Tuning a nanobody against glutamyl-tRNA amidotransferase

The starting design is a 124-residue nanobody whose CDR2 and CDR3 loops rest against helices of glutamyl-tRNA amidotransferase from Candidatus Moranbacteria. All structures and binding effects here are computed, not measured.

Target sequence, possibly a single domain: MALYETIGTHLIEAMKAGDTLRRDTLRLLLSAVKNAAIEKRKTPAEFADNEVEEVLRRLAKQRKDSIEQFRKGSREDLALREEAELNVLSAYLPQAMPEEELRALIAAALEESGITAKSEIGQAMGMVMKKVAGRATGDDVRRVVESLLS

Starting nanobody: QVQLVESGGGLVQAGDSLTLSCAASGRTSSTHQMGWFRQHPGKEREFVASIIVDIDYAYYADSVKGRFTISRDDVKNMVYLQMNSLKPEDTAVYYCAASTDPDKFYDEGSYDYWGQGTQVTVSS

In silico complex, binder last:
């Protein structure tokens, strides 16, 4: 089942269950998917899983930024609410690779290819991003790659 | 207040296609869901399909999934039900309905406004 259809099914289930947090979060997600589809001159049903994931990542980032701001302003009540929404959205993204697994994968890839210098970071990033297959952000990968190169 | 008027019903043969239309007028901006129900002779009305308006998400009863398609024209305030591969058991009065409750969509008690119905008869 396509991710778009899975999310829609889960919205219907949340409505039936009276799960207001999940319902409101998924409704907002599907609204964002609809808007993104309009921009690409597609229907939401035509969105591939990676296109839906792109919307998910943007919405998740917005929640992470809001959590940071609310905590800086000593508004833990609002931060916890944003965190609950973030948890709902994160359930639809590929599982993030644990840092130990990411570091091991990158270290092995660099050793196999013979890349050792920071001047080669572009080459390293291109190779490693293919191997992580969306389970780590470019920022996280770059940070680990830089820590392993000299 | 929302008014709903169905059209497009009629007599067809099994395997045929038919498109029902529902024209909405009045305070249509307050409707969150629009859909179709049907009533077989001597039975209670049953859910057929609906659209959650703000996200344009369509939901179908299992008995019509894959054969029927609901769609909406926001500019004209129209909702359509495209019925393909019709069977004699699809014979019913079809009602357009609208709900102002964003959280309920699948039973007739969730819908606040109803059309008068249009007859669809599918002969074998």
């Amino acid at each position: 089942m396509a991710l778009y259809e899975t999310i829609g099914t889960h919205l219907i289930e949340a409505m039936k269950a009276g799960d207001t947090l999940r319902r409101d979060t998924l409704r907002l997600l599907l609204s964002a998917v609809k808007n993104a589809a309009i921009e690409k001159r597609k229907t939401p049903a035509e969105f591939a899983d990676n296109e839906v994931e792109e919307v998910l990542r943007r919405l998740a980032k917005q929640r992470k930024d809001s959590i940071e701001q609310f905590r800086k302003g000593s508004r833990e009540d609002l931060a916890l609410r944003e965190e609950a929404e973030l948890n709902v959205l994160s359930a639809y993204l590929p599982q993030a690779m644990p840092e130990e697994e990411l570091r091991a994968l990158i270290a092995a890839a660099l050793e196999e290819s013979g890349i050792t210098a920071k001047s080669e970071i572009g080459q390293a990033m291109g190779m490693v991003m293919k191997k992580v297959a969306g389970r780590a952000t470019g920022d996280d990968v770059r940070r680990v790659v830089e820590s392993l190169l000299s | 207040q929302v008014q709903l008027v169905e059209s497009g019903g009629g007599l067809v043969q099994a395997g045929d296609s038919l498109t029902l239309s529902c024209a909405a007028s009045g305070r249509t901006s307050s409707t969150h869901q629009m859909g179709w129900f049907r009533q077989h002779p001597g039975k209670e009305r049953e859910f057929v399909a609906s659209i959650i308006v703000d996200i344009d998400y369509a939901y179908y009863a299992d008995s019509v999934k894959g054969r029927f398609t609901i769609s909406r024209d926001d500019v004209k305030n129209m909702v359509y039900l495209q019925m393909n591969s019709l069977k004699p058991e699809d014979t019913a009065v079809y009602y357009c309905a609208a709900s102002t409750d964003p959280d309920k969509f699948y039973d007739e008690g969730s819908y606040d406004y109803w059309g008068q119905g249009t007859q669809v008869t599918v002969s074998s």

Numbering runs sequentially along each chain, without an antibody scheme. In CDR2, I52 lies against target M15, I55 against target L30 and S31, and D56 against target K34. Binder D54 forms a salt bridge with target R27 and a backbone hydrogen bond with K34. Binder Y57 covers target Y4, G8 and I12, and binder Y59 also meets I12.

In CDR3, P102 makes a backbone hydrogen bond with target R27, and D103 a salt bridge with target R23. Binder F105 covers target I12 and M15, while binder Y106 leans on target K16.

Q: In step 1, is the I52Y+Y57L variant a weaker or stronger predicted partner for the target?

A: Far weaker. The original residues touch target M15, Y4, G8 and I12, whereas the variant cannot be placed reliably. Crowding at 52 or loss of the ring at 57 could be responsible.

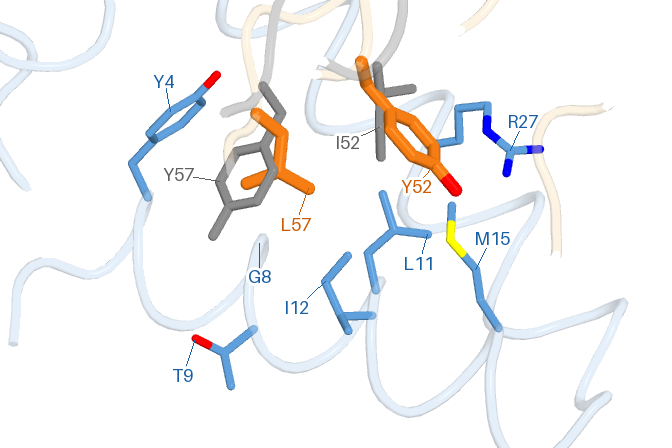
I52Y and Y57L near target Y4, G8, I12 and M15, with old side chains gray, new ones orange and target residues blue. Only one of the repeated predictions is pictured each time, with dashes for its possible hydrogen bonds; the discussion ignores those that don't recur across predictions.

Q: In step 2, would P102F+D103H be expected to disrupt binding?

A: Yes, predicted binding is severely disrupted. Histidine removes the negative charge paired with target R23, and phenylalanine may loosen the backbone that bonds to target R27. No dependable pose shows what replaces those contacts.

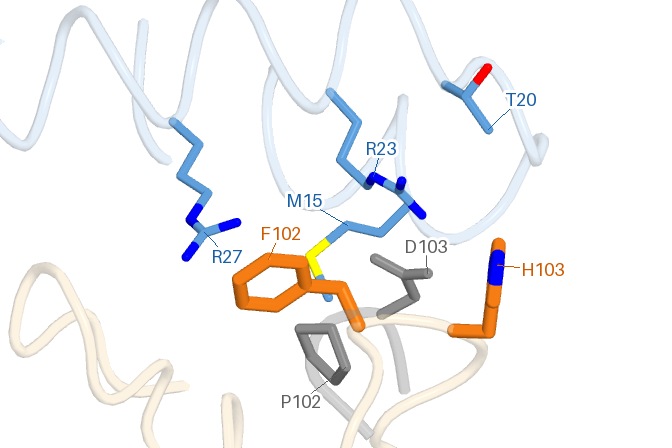
P102F and D103H beside target R23 and R27.

Q: In step 3, is D54Y+Y59F predicted to strengthen or weaken binding?

A: To weaken it greatly. Tyrosine cannot reproduce the salt bridge from binder D54 to target R27, while 59, beside target I12, loses only a hydroxyl. The lost charge seems the likelier cause, but the new arrangement is uncertain.

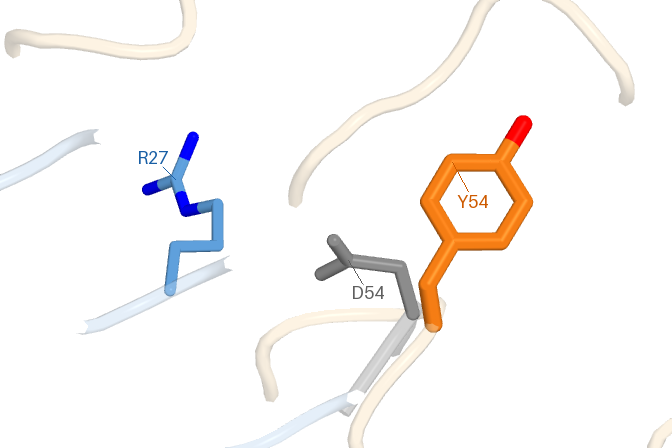
D54Y beside target R27.

Q: In step 4, does Y57F+F105P make a weaker or stronger partner?

A: Stronger, by prediction, and it displaces the starting design as the current lead. Binder F57 keeps target Y4 and G8 but eases off I12, and binder P105 meets target I12 and M15 as phenylalanine did. Proline may stiffen CDR3, though the contacts alone do not explain the gain.

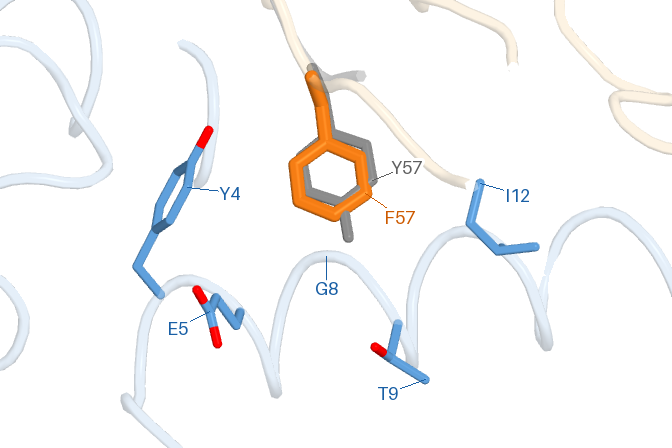
Y57F among target Y4, G8 and I12.

Q: In step 5, would I52P+V53L+D56F+P105F disrupt modelled binding?

A: Yes, severely, leaving no trustworthy pose. In the current lead, I52 and V53 only graze the target, D56 lies against target K34, and P105 meets target I12 and M15. Proline and added bulk may distort CDR2, since the other replacement merely restores the starting residue.

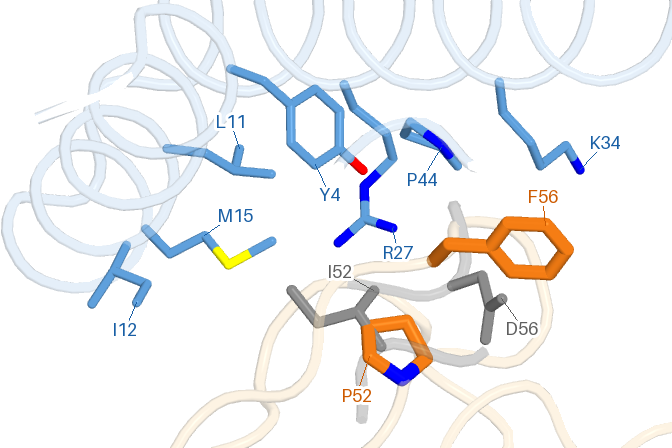
I52P and D56F with target I12, M15, R27 and K34.

Q: In step 6, is F57Y+Y59H predicted to strengthen or weaken binding?

A: Neither; predicted binding stays about the same, and the current lead stands. Binder Y57 regains target I12, binder H59 holds I12 as tyrosine did, and binder P102 settles against target R27. This patch seems to tolerate some exchange of flat rings.

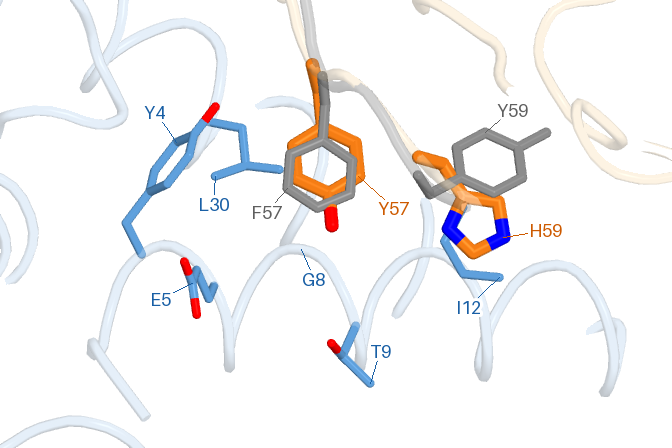
F57Y and Y59H near target Y4, G8 and I12.

Q: In step 7, is the I52M+F57L+Y59T+Y106L variant a weaker or stronger partner?

A: Weaker, the prediction suggests. Binder M52 sits more firmly on target M15, binder L57 retains target Y4 and G8, and binder D56 gains a salt bridge with target K34. However, T59 and L106 only skim target I12, and L106 nearly loses target K16. That thinner coverage may outweigh the gains, as may repulsion from binder R72, now near K34.

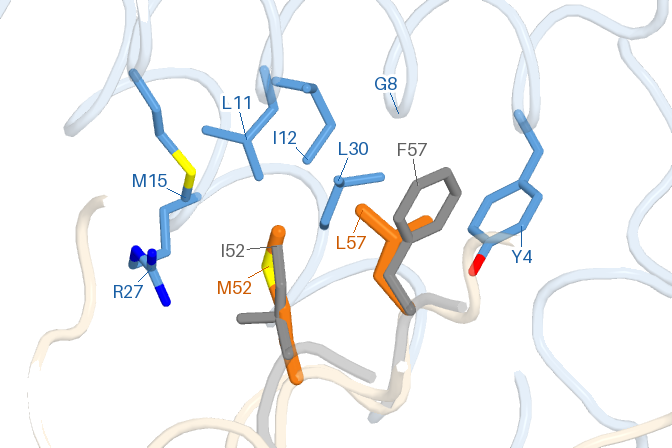
I52M and F57L near target Y4, G8 and M15.

Q: In step 8, would I55F+D56F be expected to disrupt binding?

A: Yes, predicted binding falls sharply. Binder F55 keeps target L30 and S31, adding contact with R27 and a backbone hydrogen bond with Y4. Binder F56 leaves target K34 for P44. Removing an acid beside that lysine may be costly, or two rings may fit awkwardly here.

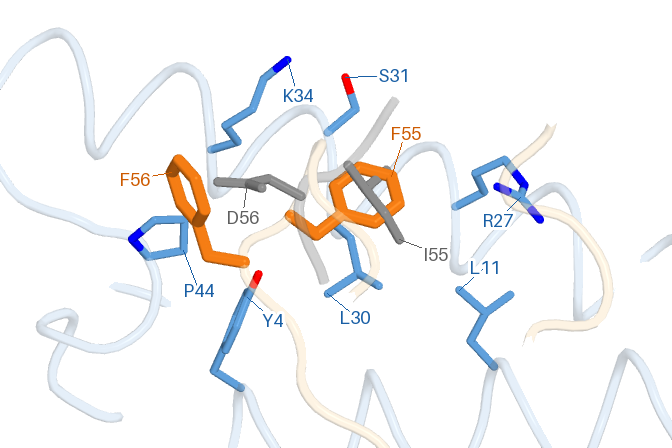
I55F and D56F with target L30, S31, K34 and P44.

Q: In step 9, is P102W+D103W predicted to strengthen or weaken binding?

A: To weaken it. Both tryptophans lie against target R27, and W103 also against target R23, but the backbone hydrogen bond from 102 and the salt bridges from 103 disappear. CDR2 contacts shift too, with binder I55 leaving target S31 and binder D56 leaving target K34. Bulk seems a poor substitute for polar bonds to these arginines.

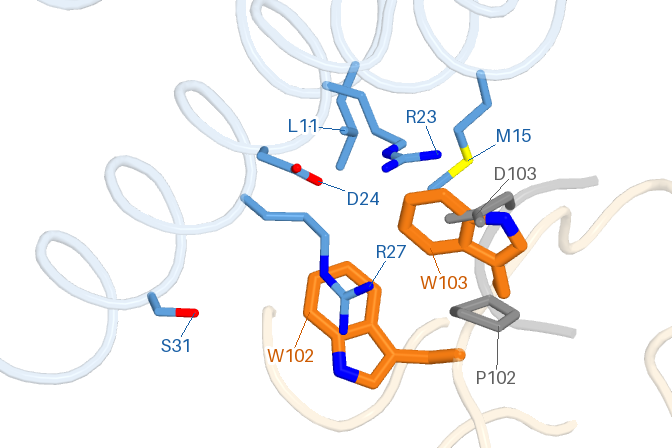
P102W and D103W beside target R23 and R27.

Q: In step 10, does F57Y+D103G+Y106T give a weaker or stronger predicted partner?

A: A much weaker one, with no settled position on the target. Glycine removes the acid paired with target R23 and R27, and threonine removes a ring covering target I12 and K16. Tyrosine at 57 is tolerated in step 6, so suspicion falls on the CDR3 pair, without singling out either.

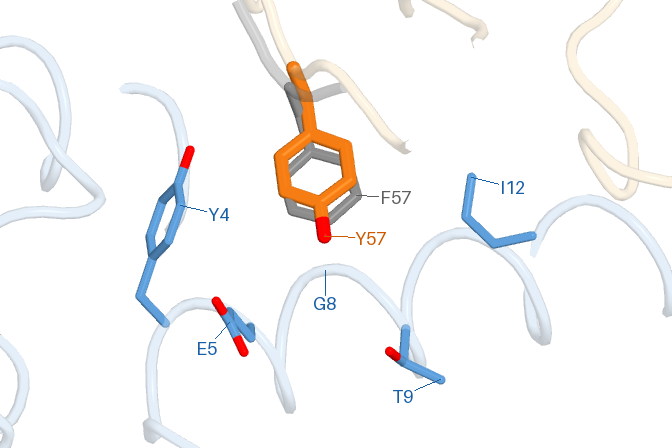
F57Y near target Y4, G8 and I12.

Q: In step 11, would H32E+P102Y+K104D disrupt modelled binding?

A: No, it enhances predicted binding and becomes the current lead. Where proline offered a backbone bond, binder Y102 spreads across target M15, R23 and R27 and hydrogen-bonds to R27. Binder D104 reaches target K16, which the like-charged lysine may have avoided. Position 32 makes no lasting contact either way.

Elsewhere, binder Q33 and I52 pick up target M15 and L11 respectively. Binder D56 forms a salt bridge with target K34, while binder D103 loses its bridge with target R23. No single replacement can take the credit.

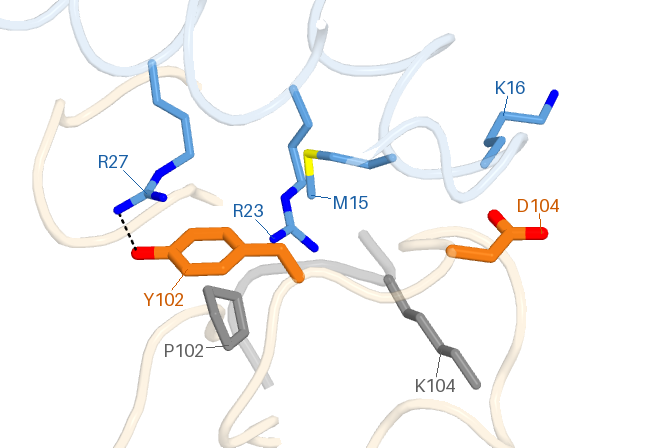
P102Y and K104D with target M15, K16, R23 and R27.

Q: In step 12, is F57R+Y59W+Y102V+D104W predicted to strengthen or weaken binding?

A: To weaken it greatly, despite new salt bridges from binder R57 and E32 to target E5 and R27. Both tryptophans touch target I12, but binder V102 loses the hydrogen bond to R27, no acid at 104 faces target K16, and the bridge from binder D56 to target K34 breaks. These losses plausibly outweigh the new pairings.

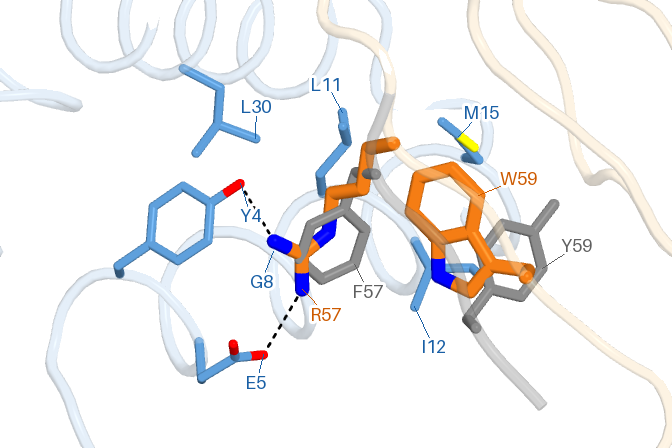
F57R and Y59W near target Y4, E5, G8 and I12.

Q: In step 13, is the F57Q+D104E+Y106V variant a weaker or stronger partner?

A: Far weaker, as computed, and its placement is unresolved. It gives up the rings covering target Y4, G8, I12 and K16, and lengthens the acid beside K16. Lost nonpolar surface is one possible explanation.

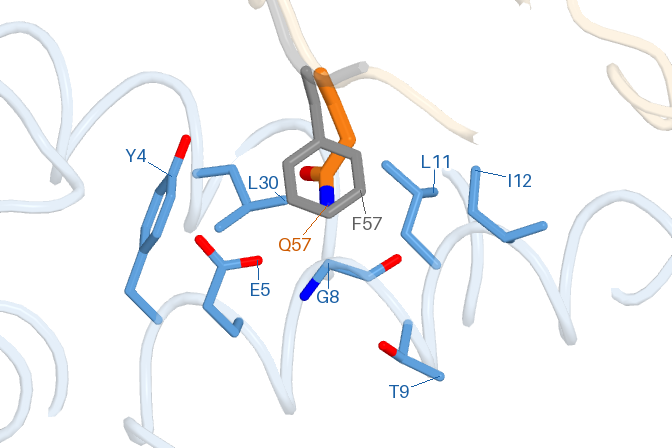
F57Q, laid onto the earlier design's pose, near target Y4, G8 and I12.

Q: In step 14, would Q33V+S99A+D101S+Y106T be expected to disrupt binding?

A: No, predicted binding improves, making this the current lead. Binder T106 trades tyrosine's contact with target I12 and K16 for a hydrogen bond to K16, and binder D104 gains a salt bridge with that lysine. Binder V33 only brushes target M15, and 99 and 101 still make no steady contact. Polar pairing around K16 may explain the gain, but Y106T also appears in step 10, so its companions evidently matter.

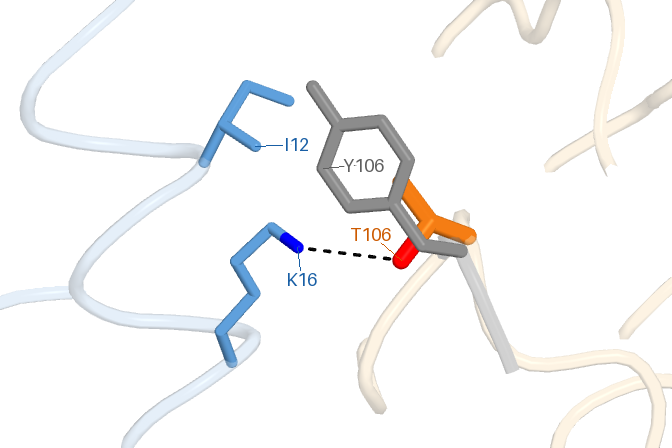
Y106T beside target I12 and K16.

Q: In step 15, is F57R+Y102H+D104E+P105D predicted to strengthen or weaken binding?

A: To weaken it greatly, so the current lead stays. Charges replace the nonpolar side chains facing target Y4, G8, I12 and M15, and the partners of target R27 and K16 change too. Burying charge is probably costly, though no reliable pose confirms this.

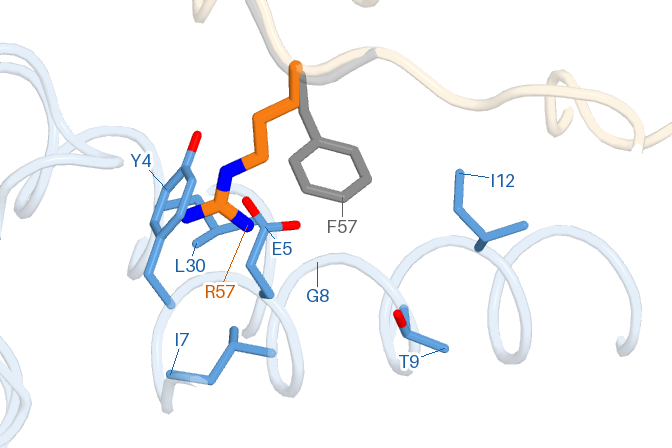
F57R, laid onto the earlier design's pose, near target Y4, E5, G8 and I12.

The best design carries the replacements from steps 4, 11 and 14, H32E+Q33V+Y57F+S99A+D101S+P102Y+K104D+F105P+Y106T. It is predicted to bind far better than the start, with a confidently modelled interface.

Final nanobody: QVQLVESGGGLVQAGDSLTLSCAASGRTSSTEVMGWFRQHPGKEREFVASIIVDIDFAYYADSVKGRFTISRDDVKNMVYLQMNSLKPEDTAVYYCAAATSYDDPTDEGSYDYWGQGTQVTVSS

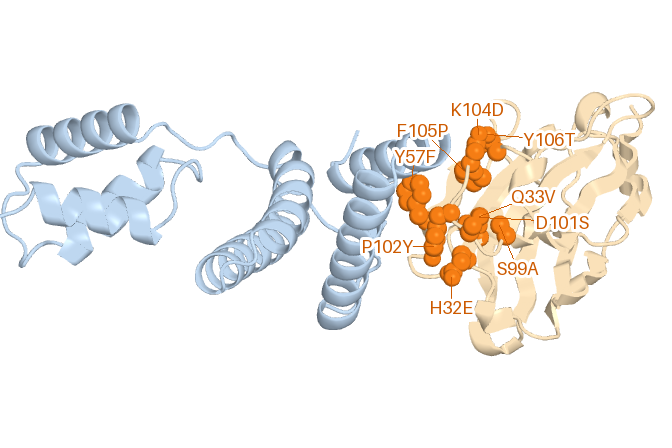
The final complex, with the target pale blue, the binder pale orange and side chains that differ from the start as orange spheres.

The predictions favor a nonpolar center bordered by partners for the target's positive charges. Binder I52, I55, F57, Y59 and P105 cover the helical surface formed by target Y4, G8, L11, I12, M15 and L30, with branched aliphatic side chains at 52 and 55, flat rings at 57 and 59, and a compact nonpolar residue at 105. Aspartates at 54, 56 and 104 pair with target R27, K34 and K16 respectively. Tyrosine at 102 supplies both surface contact and a hydrogen bond to R27, and threonine at 106 bonds to K16.

The predictions disfavor variants with aromatic bulk at 52 or 54 to 56, no ring at 57, charge at 105, or no aspartate at 103. Because every step combines replacements, these preferences are inferred from combinations rather than established position by position.